A binder for this DUF433 domain-containing protein from Chloroflexota faces a mixed, largely helical surface, where acidic side chains lie among hydrophobic ones. Covering the hydrophobic groups is favorable, but stripping water from the neighboring carboxylates is costly unless they receive new partners.

Target sequence: MLKQFKPSDLVVEVVNGEPYKYYPLGEHVVMAPGVCGGRPTFKYTRLEVEIVLVDLKAGYSIDDVIVDFQRSNLTKEAVQEAIDLAQEAFLTSSKSALPAAV

Starting nanobody: EVQLVESGGGLVQAGESLRLSCAASGSLSDFMATGWYRQPPGKQREGVAAIDTDDGTGYAESVKGRFAISKANAKNTVYLQMNSLRPEDTAVYYCKVRRYLVNYWGQGTQVTVSS

Structure prediction before any mutation:
Amino acid sequence: MLKQFKPSDLVVEVVNGEPYKYYPLGEHVVMAPGVCGGRPTFKYTRLEVEIVLVDLKAGYSIDDVIVDFQRSNLTKEAVQEAIDLAQEAFLTSSKSALPAAV
Amino acid sequence: EVQLVESGGGLVQAGESLRLSCAASGSLSDFMATGWYRQPPGKQREGVAAIDTDDGTGYAESVKGRFAISKANAKNTVYLQMNSLRPEDTAVYYCKVRRYLVNYWGQGTQVTVSS
């Protein structure tokens, strides 16, 4: 699942008169150089996907997470995309874990 | 380790106000998010209000317009002003702070709203 981005995959948008540069993982989740070290974040924010996933793993509901990060305009759709990306990355990686000669 | 002590709970009548306080043992400027959760009798804990380092706020829909979160960094204290209280606001209220990936919780303070 996780794409090997090329430099030409970089998207540049103008947000509030300033350039916003990122590699899209989906509609809501991006990897933006210079934002949180390029780690996955929700688009237009400094909110790392890992923070949300850690909360969900700890038993917080999606509604709880949205209240905590309402300032970042976090939506249920964005959280669901983050979950889907994590699931796909795991399932894709696990496929290559089997011995090749079987 | 961060320690949090909530205060200001009590018994009030519907329509009245309360202000909860949460005193933190560390500097509030070190936390990326600070908030209040509540656990109504027999229900799961739910998020109520949050405030970030830039004073951006978030509220559960059920409390918008009635509750206001704020903080005083000089006192390492977070506040929850609860106005127009209703019986359904009855709960143990917990303070929570976040330092990156770790959440720290207070012990809770009881708020009871009689009809």

Residues are numbered sequentially along each chain, not by an antibody scheme. All structures and outcomes here come from computation, not experiment. Each design makes one replacement in the template, meaning the best design so far. The first template is the starting nanobody, which cannot be placed on the target with confidence.

## Design 1: D52Y

Is D52Y, in CDR2, predicted to strengthen or weaken the complex?

Result: It does neither. Trading a small acid for an aromatic ring leaves the binding mode uncertain, so there are no reliable contacts to compare. The template keeps D52.

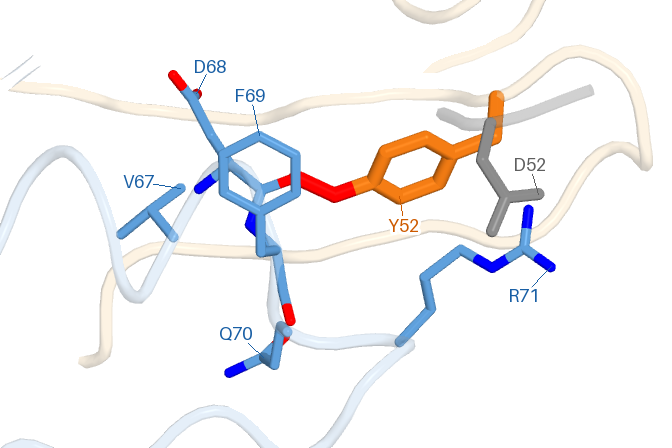
D52Y near target V67, D68, F69, Q70 and R71, with the old side chain gray, the new one orange and target residues blue, as in all close-ups. Throughout, dashed lines are the polar contacts of just the one model drawn; the text goes by what most predictions agree on, which may be fewer bonds.

## Design 2: N103L

Does N103L, in CDR3, improve predicted recognition of the target?

Result: No, recognition worsens. Leucine is similar in size to asparagine but lacks its hydrogen-bonding amide. Neither version docks convincingly, so contacts cannot explain the decline. N103 stays.

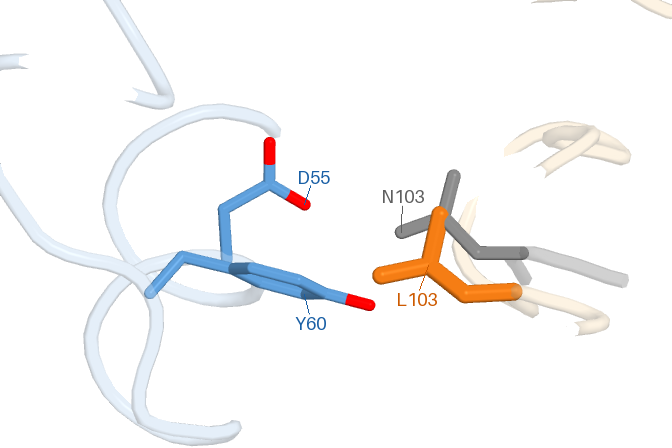
N103L beside target D55 and Y60.

## Design 3: R98K

Is the CDR3 variant R98K expected to bind more tightly than the template?

Result: Yes, more tightly. A credible pose emerges, in which K98 forms a salt bridge with target D55 and lies against target I51 and F69. Arginine is also positive, so shape probably matters: the slimmer lysine may fit these hydrophobic neighbors better while reaching the acid. R98K enters the template.

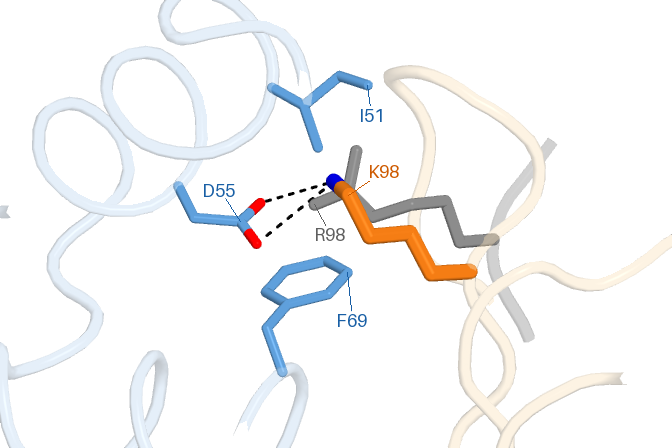
R98K with target I51, D55 and F69.

## Design 4: G58M

Would G58M, in CDR2, make the binder better?

Result: Probably not; it looks far worse. G58 only grazes target V67 and Q70, yet with methionine the pose becomes unreliable. There may be no room for a side chain, or the backbone may need glycine's flexibility. G58 is retained.

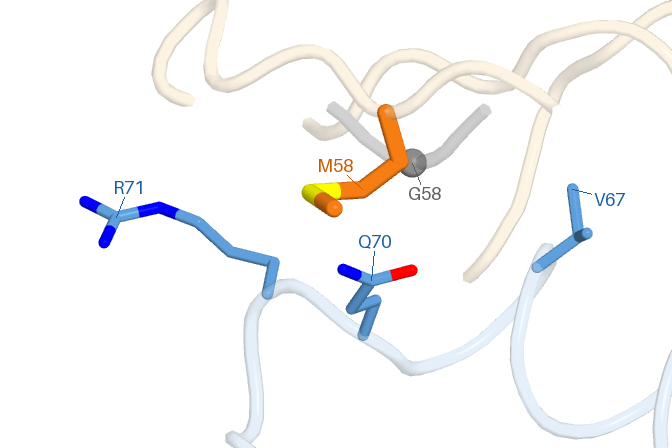
G58M near target V67, Q70 and R71.

## Design 5: T57N

Does T57N, in CDR2, leave the predicted affinity intact?

Result: No, it drops. T57 brushes target Q70 and R71, whereas asparagine brushes only Q70. Elsewhere, binder A33 loses its packing against target D68, which suggests that the branched threonine helps position the surrounding interface. T57 stays.

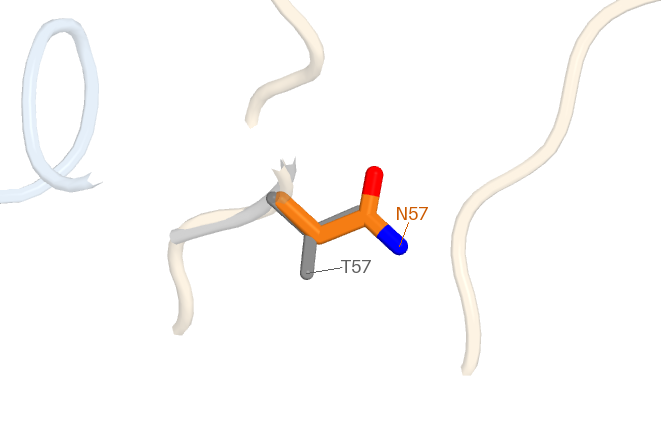
T57N, with no target residue close enough to be drawn.

## Design 6: L101N

Does L101N, in CDR3, strengthen or weaken the modelled complex?

Result: It weakens it greatly. L101 rests on E50, I51 and V54 of a target helix, and with asparagine no dependable pose remains. A polar amide is probably a poor cover for this largely hydrophobic patch. The template keeps L101.

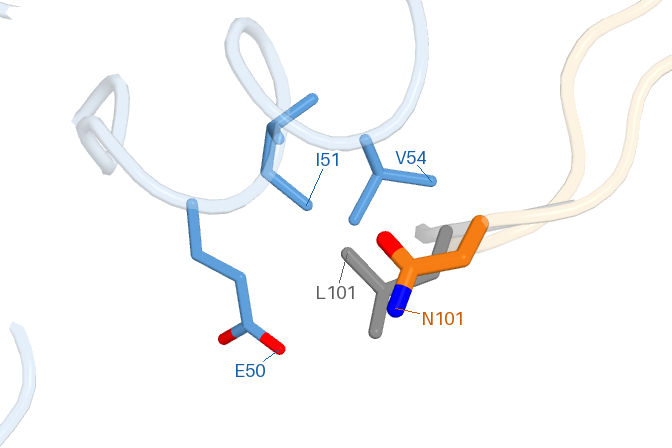
L101N against target E50, I51 and V54.

## Design 7: L101V

Does L101V confer better recognition in the prediction?

Result: No, recognition worsens, though less than with asparagine. Valine is hydrophobic, but it too leaves the docking uncertain. Being shorter, it may not span target E50, I51 and V54 as leucine does, so both reach and hydrophobicity seem to count. L101 stays.

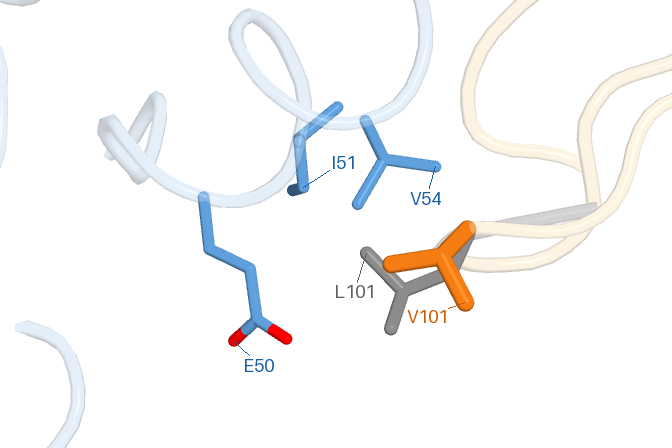
L101V against target E50, I51 and V54.

## Design 8: K96R

Is the CDR3 variant K96R predicted to bind more tightly than the template?

Result: Yes, more tightly. Both residues form a salt bridge with target D68, but arginine gives up lysine's packing on target Y60, and binder Y37 loses its hydrogen bond to D68. These losses do not explain a gain; perhaps the broad guanidinium group pairs better with the carboxylate. K96R is carried forward alongside R98K.

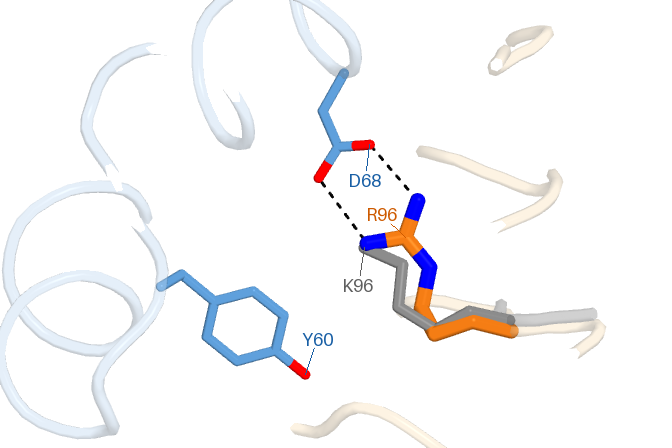
K96R with target Y60 and D68.

## Design 9: G58T

Would G58T improve the binder?

Result: Probably not; it looks much worse. The light contact of G58 with target V67 and Q70 gives way to an unresolved binding mode. Threonine is smaller and more polar than methionine, so the trouble seems to extend beyond long, greasy side chains. G58 remains.

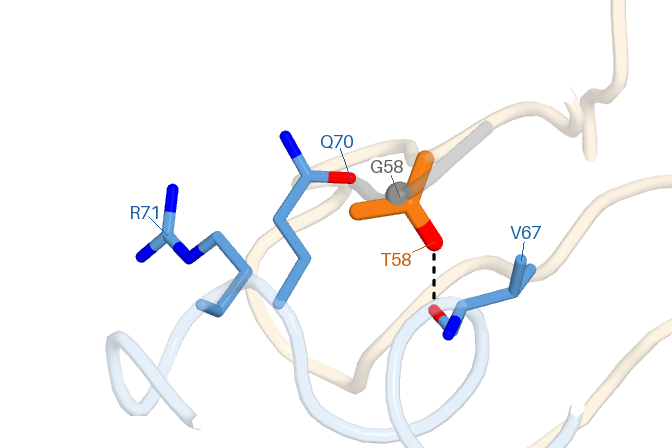
G58T near target V67, Q70 and R71.

## Design 10: G56N

Is the computed affinity preserved with G56N, in CDR2?

Result: No, it falls. G56 just reaches target R71, while asparagine packs against that residue and hydrogen-bonds to it. The new contacts do not account for the decline, which may reflect strain in the loop. The template keeps G56.

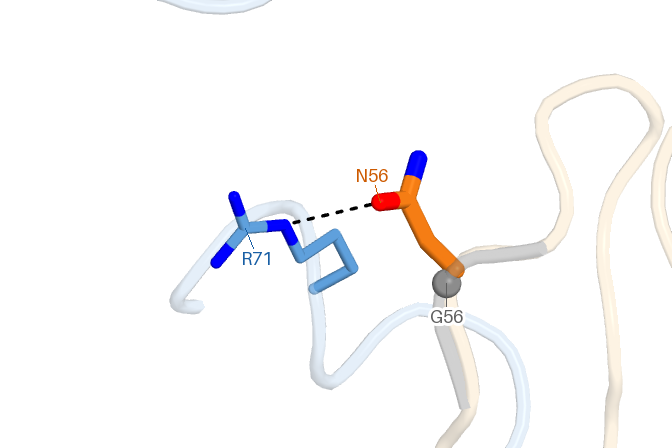
G56N beside target R71.

## Design 11: Y100R

Is Y100R, in CDR3, expected to strengthen or weaken the complex?

Result: It does neither. Y100 hydrogen-bonds to target E48 and packs against target I51. Arginine keeps the I51 contact and forms salt bridges with target E48 and E50, but it brings its charge close to the like-charged target R39, and binder K98 loses touch with I51. The gains and costs plausibly cancel. Y100 stays.

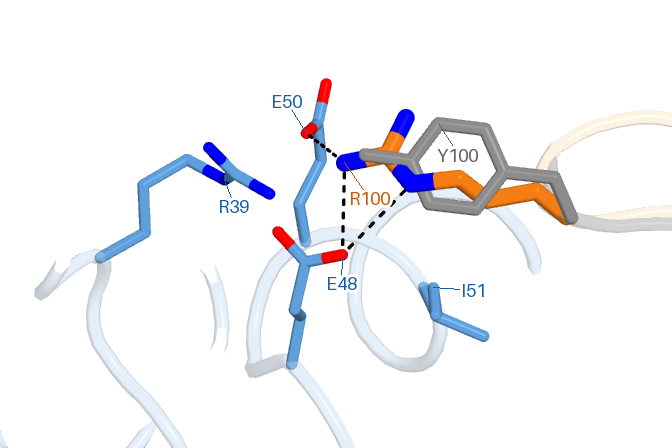
Y100R among target R39, E48, E50 and I51.

## Design 12: N103Q

Does N103Q improve modelled recognition of the target?

Result: No, recognition worsens sharply. In this template, N103 hydrogen-bonds to target D55 and Y60 and lies against the latter. Glutamine carries the same amide one carbon farther out, and the pose is no longer trustworthy. Together with the earlier leucine result, this suggests a need for both the amide and the short reach. N103 is retained.

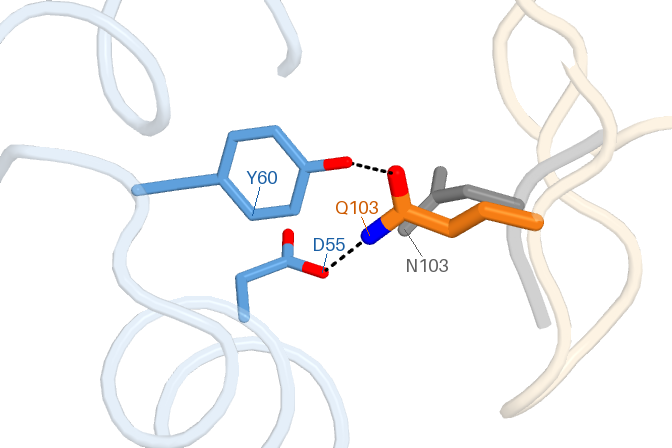
N103Q beside target D55 and Y60.

## Design 13: K98V

Is the K98V variant predicted to bind more tightly than the template?

Result: No, far less tightly. K98 pairs with target D55 and packs against target I51 and F69, whereas the valine variant cannot be placed reliably. Valine lacks both charge and length. Since arginine also fares worse than lysine, the position appears to want a slender chain with a positive tip. K98 stays.

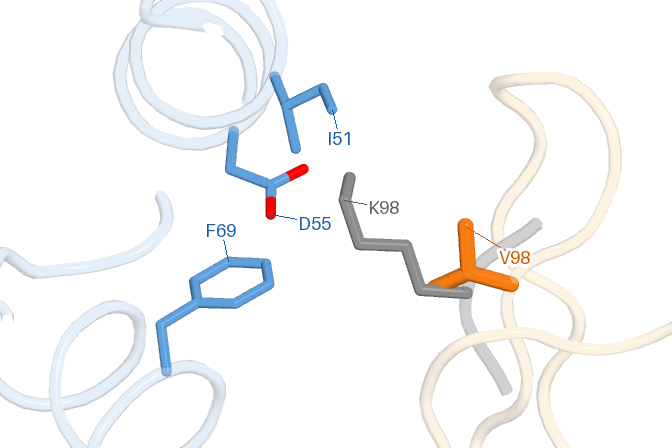
K98V laid onto the earlier design's pose, with target I51, D55 and F69.

## Design 14: G58Y

Would G58Y make for a better binder?

Result: Probably not; it looks far worse. Where glycine skims target V67 and Q70, tyrosine introduces a bulky ring, and no convincing pose is found. Crowding or a disturbed backbone could each be responsible. G58 stays.

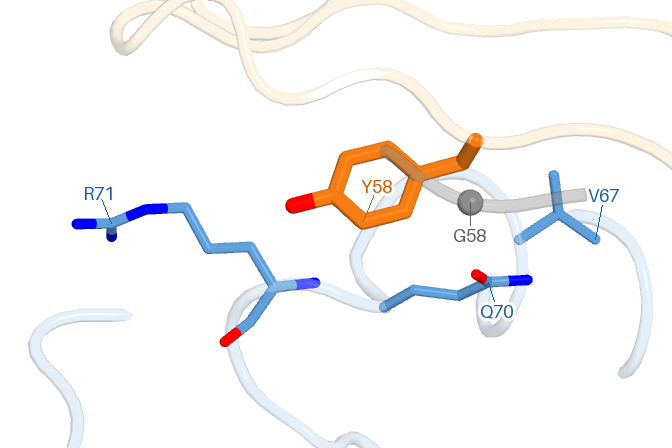
G58Y near target V67, Q70 and R71.

## Design 15: G58S

Does G58S leave the expected affinity intact?

Result: No, it drops steeply. Even serine turns glycine's close approach to target V67 and Q70 into an uncertain pose. Side chains of very different size and polarity all do badly, which points to a need for glycine itself. The template keeps G58.

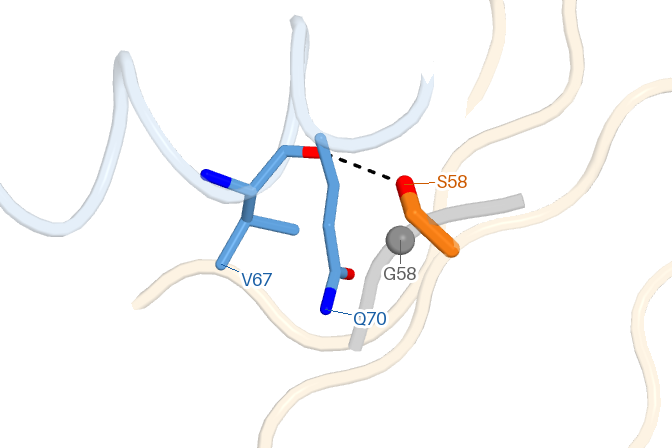
G58S near target V67 and Q70.

## Design 16: A33L

Does A33L, in CDR1, strengthen or weaken the predicted complex?

Result: It strengthens it. Alanine packs against target D68, and leucine extends that contact to target F69. Binder Y37 regains its hydrogen bond to D68, although binder A50 loses its packing on target V67. Better coverage of the phenyl ring probably helps outweigh that loss. A33L joins the template.

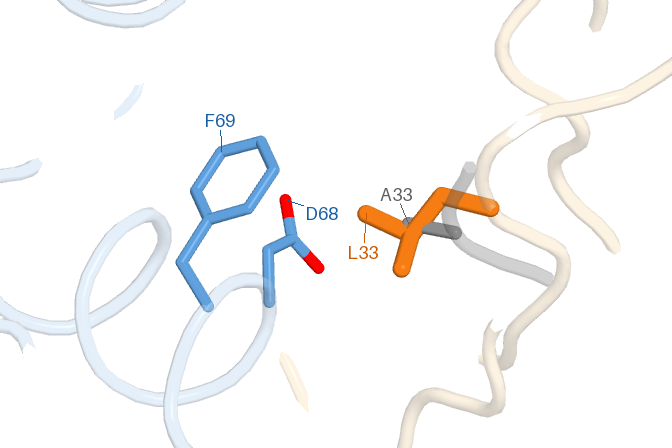
A33L with target D68 and F69.

## What this target wants

The best design overall is A33L/K96R/R98K. It is predicted to bind far better than the starting nanobody, with moderate confidence in the interface.

Final sequence: EVQLVESGGGLVQAGESLRLSCAASGSLSDFMLTGWYRQPPGKQREGVAAIDTDDGTGYAESVKGRFAISKANAKNTVYLQMNSLRPEDTAVYYCRVKRYLVNYWGQGTQVTVSS

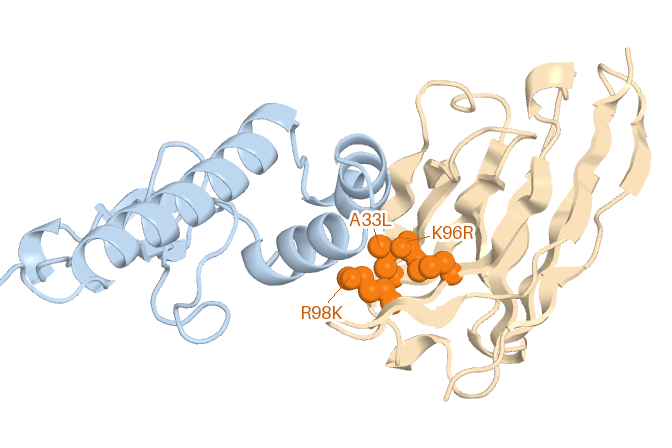
The final complex, with the target pale blue, the binder pale orange and the side chains that differ from the start as orange spheres.

The predictions favor matching the target's acids with positive side chains of particular shapes: arginine at binder position 96 for D68, and lysine at 98 for D55. They favor leucine at 101 to cover target I51 and V54, and at 33 to reach target F69. Position 103 prefers the short amide of asparagine for target D55 and Y60, while 100 accepts tyrosine or arginine next to target E48 and I51.

Other modelled contacts complete the interface. Binder M32 rests on target I51, and binder D52 pairs with target R71. Framework residues Y37 and W105 pack against target Y60 and hydrogen-bond to target D68 and Y60, respectively. Binder G47 and Y59 make backbone hydrogen bonds with target D64 and Q70. Of these positions only 52 is varied here, and only before a clear pose emerges.

The predictions argue against any side chain at 58, asparagine at 56 or 57, a shorter or polar residue at 101, valine or arginine at 98, and leucine or glutamine at 103. On this surface, they reward an added hydrogen bond or salt bridge less reliably than a side chain whose length and shape suit its place.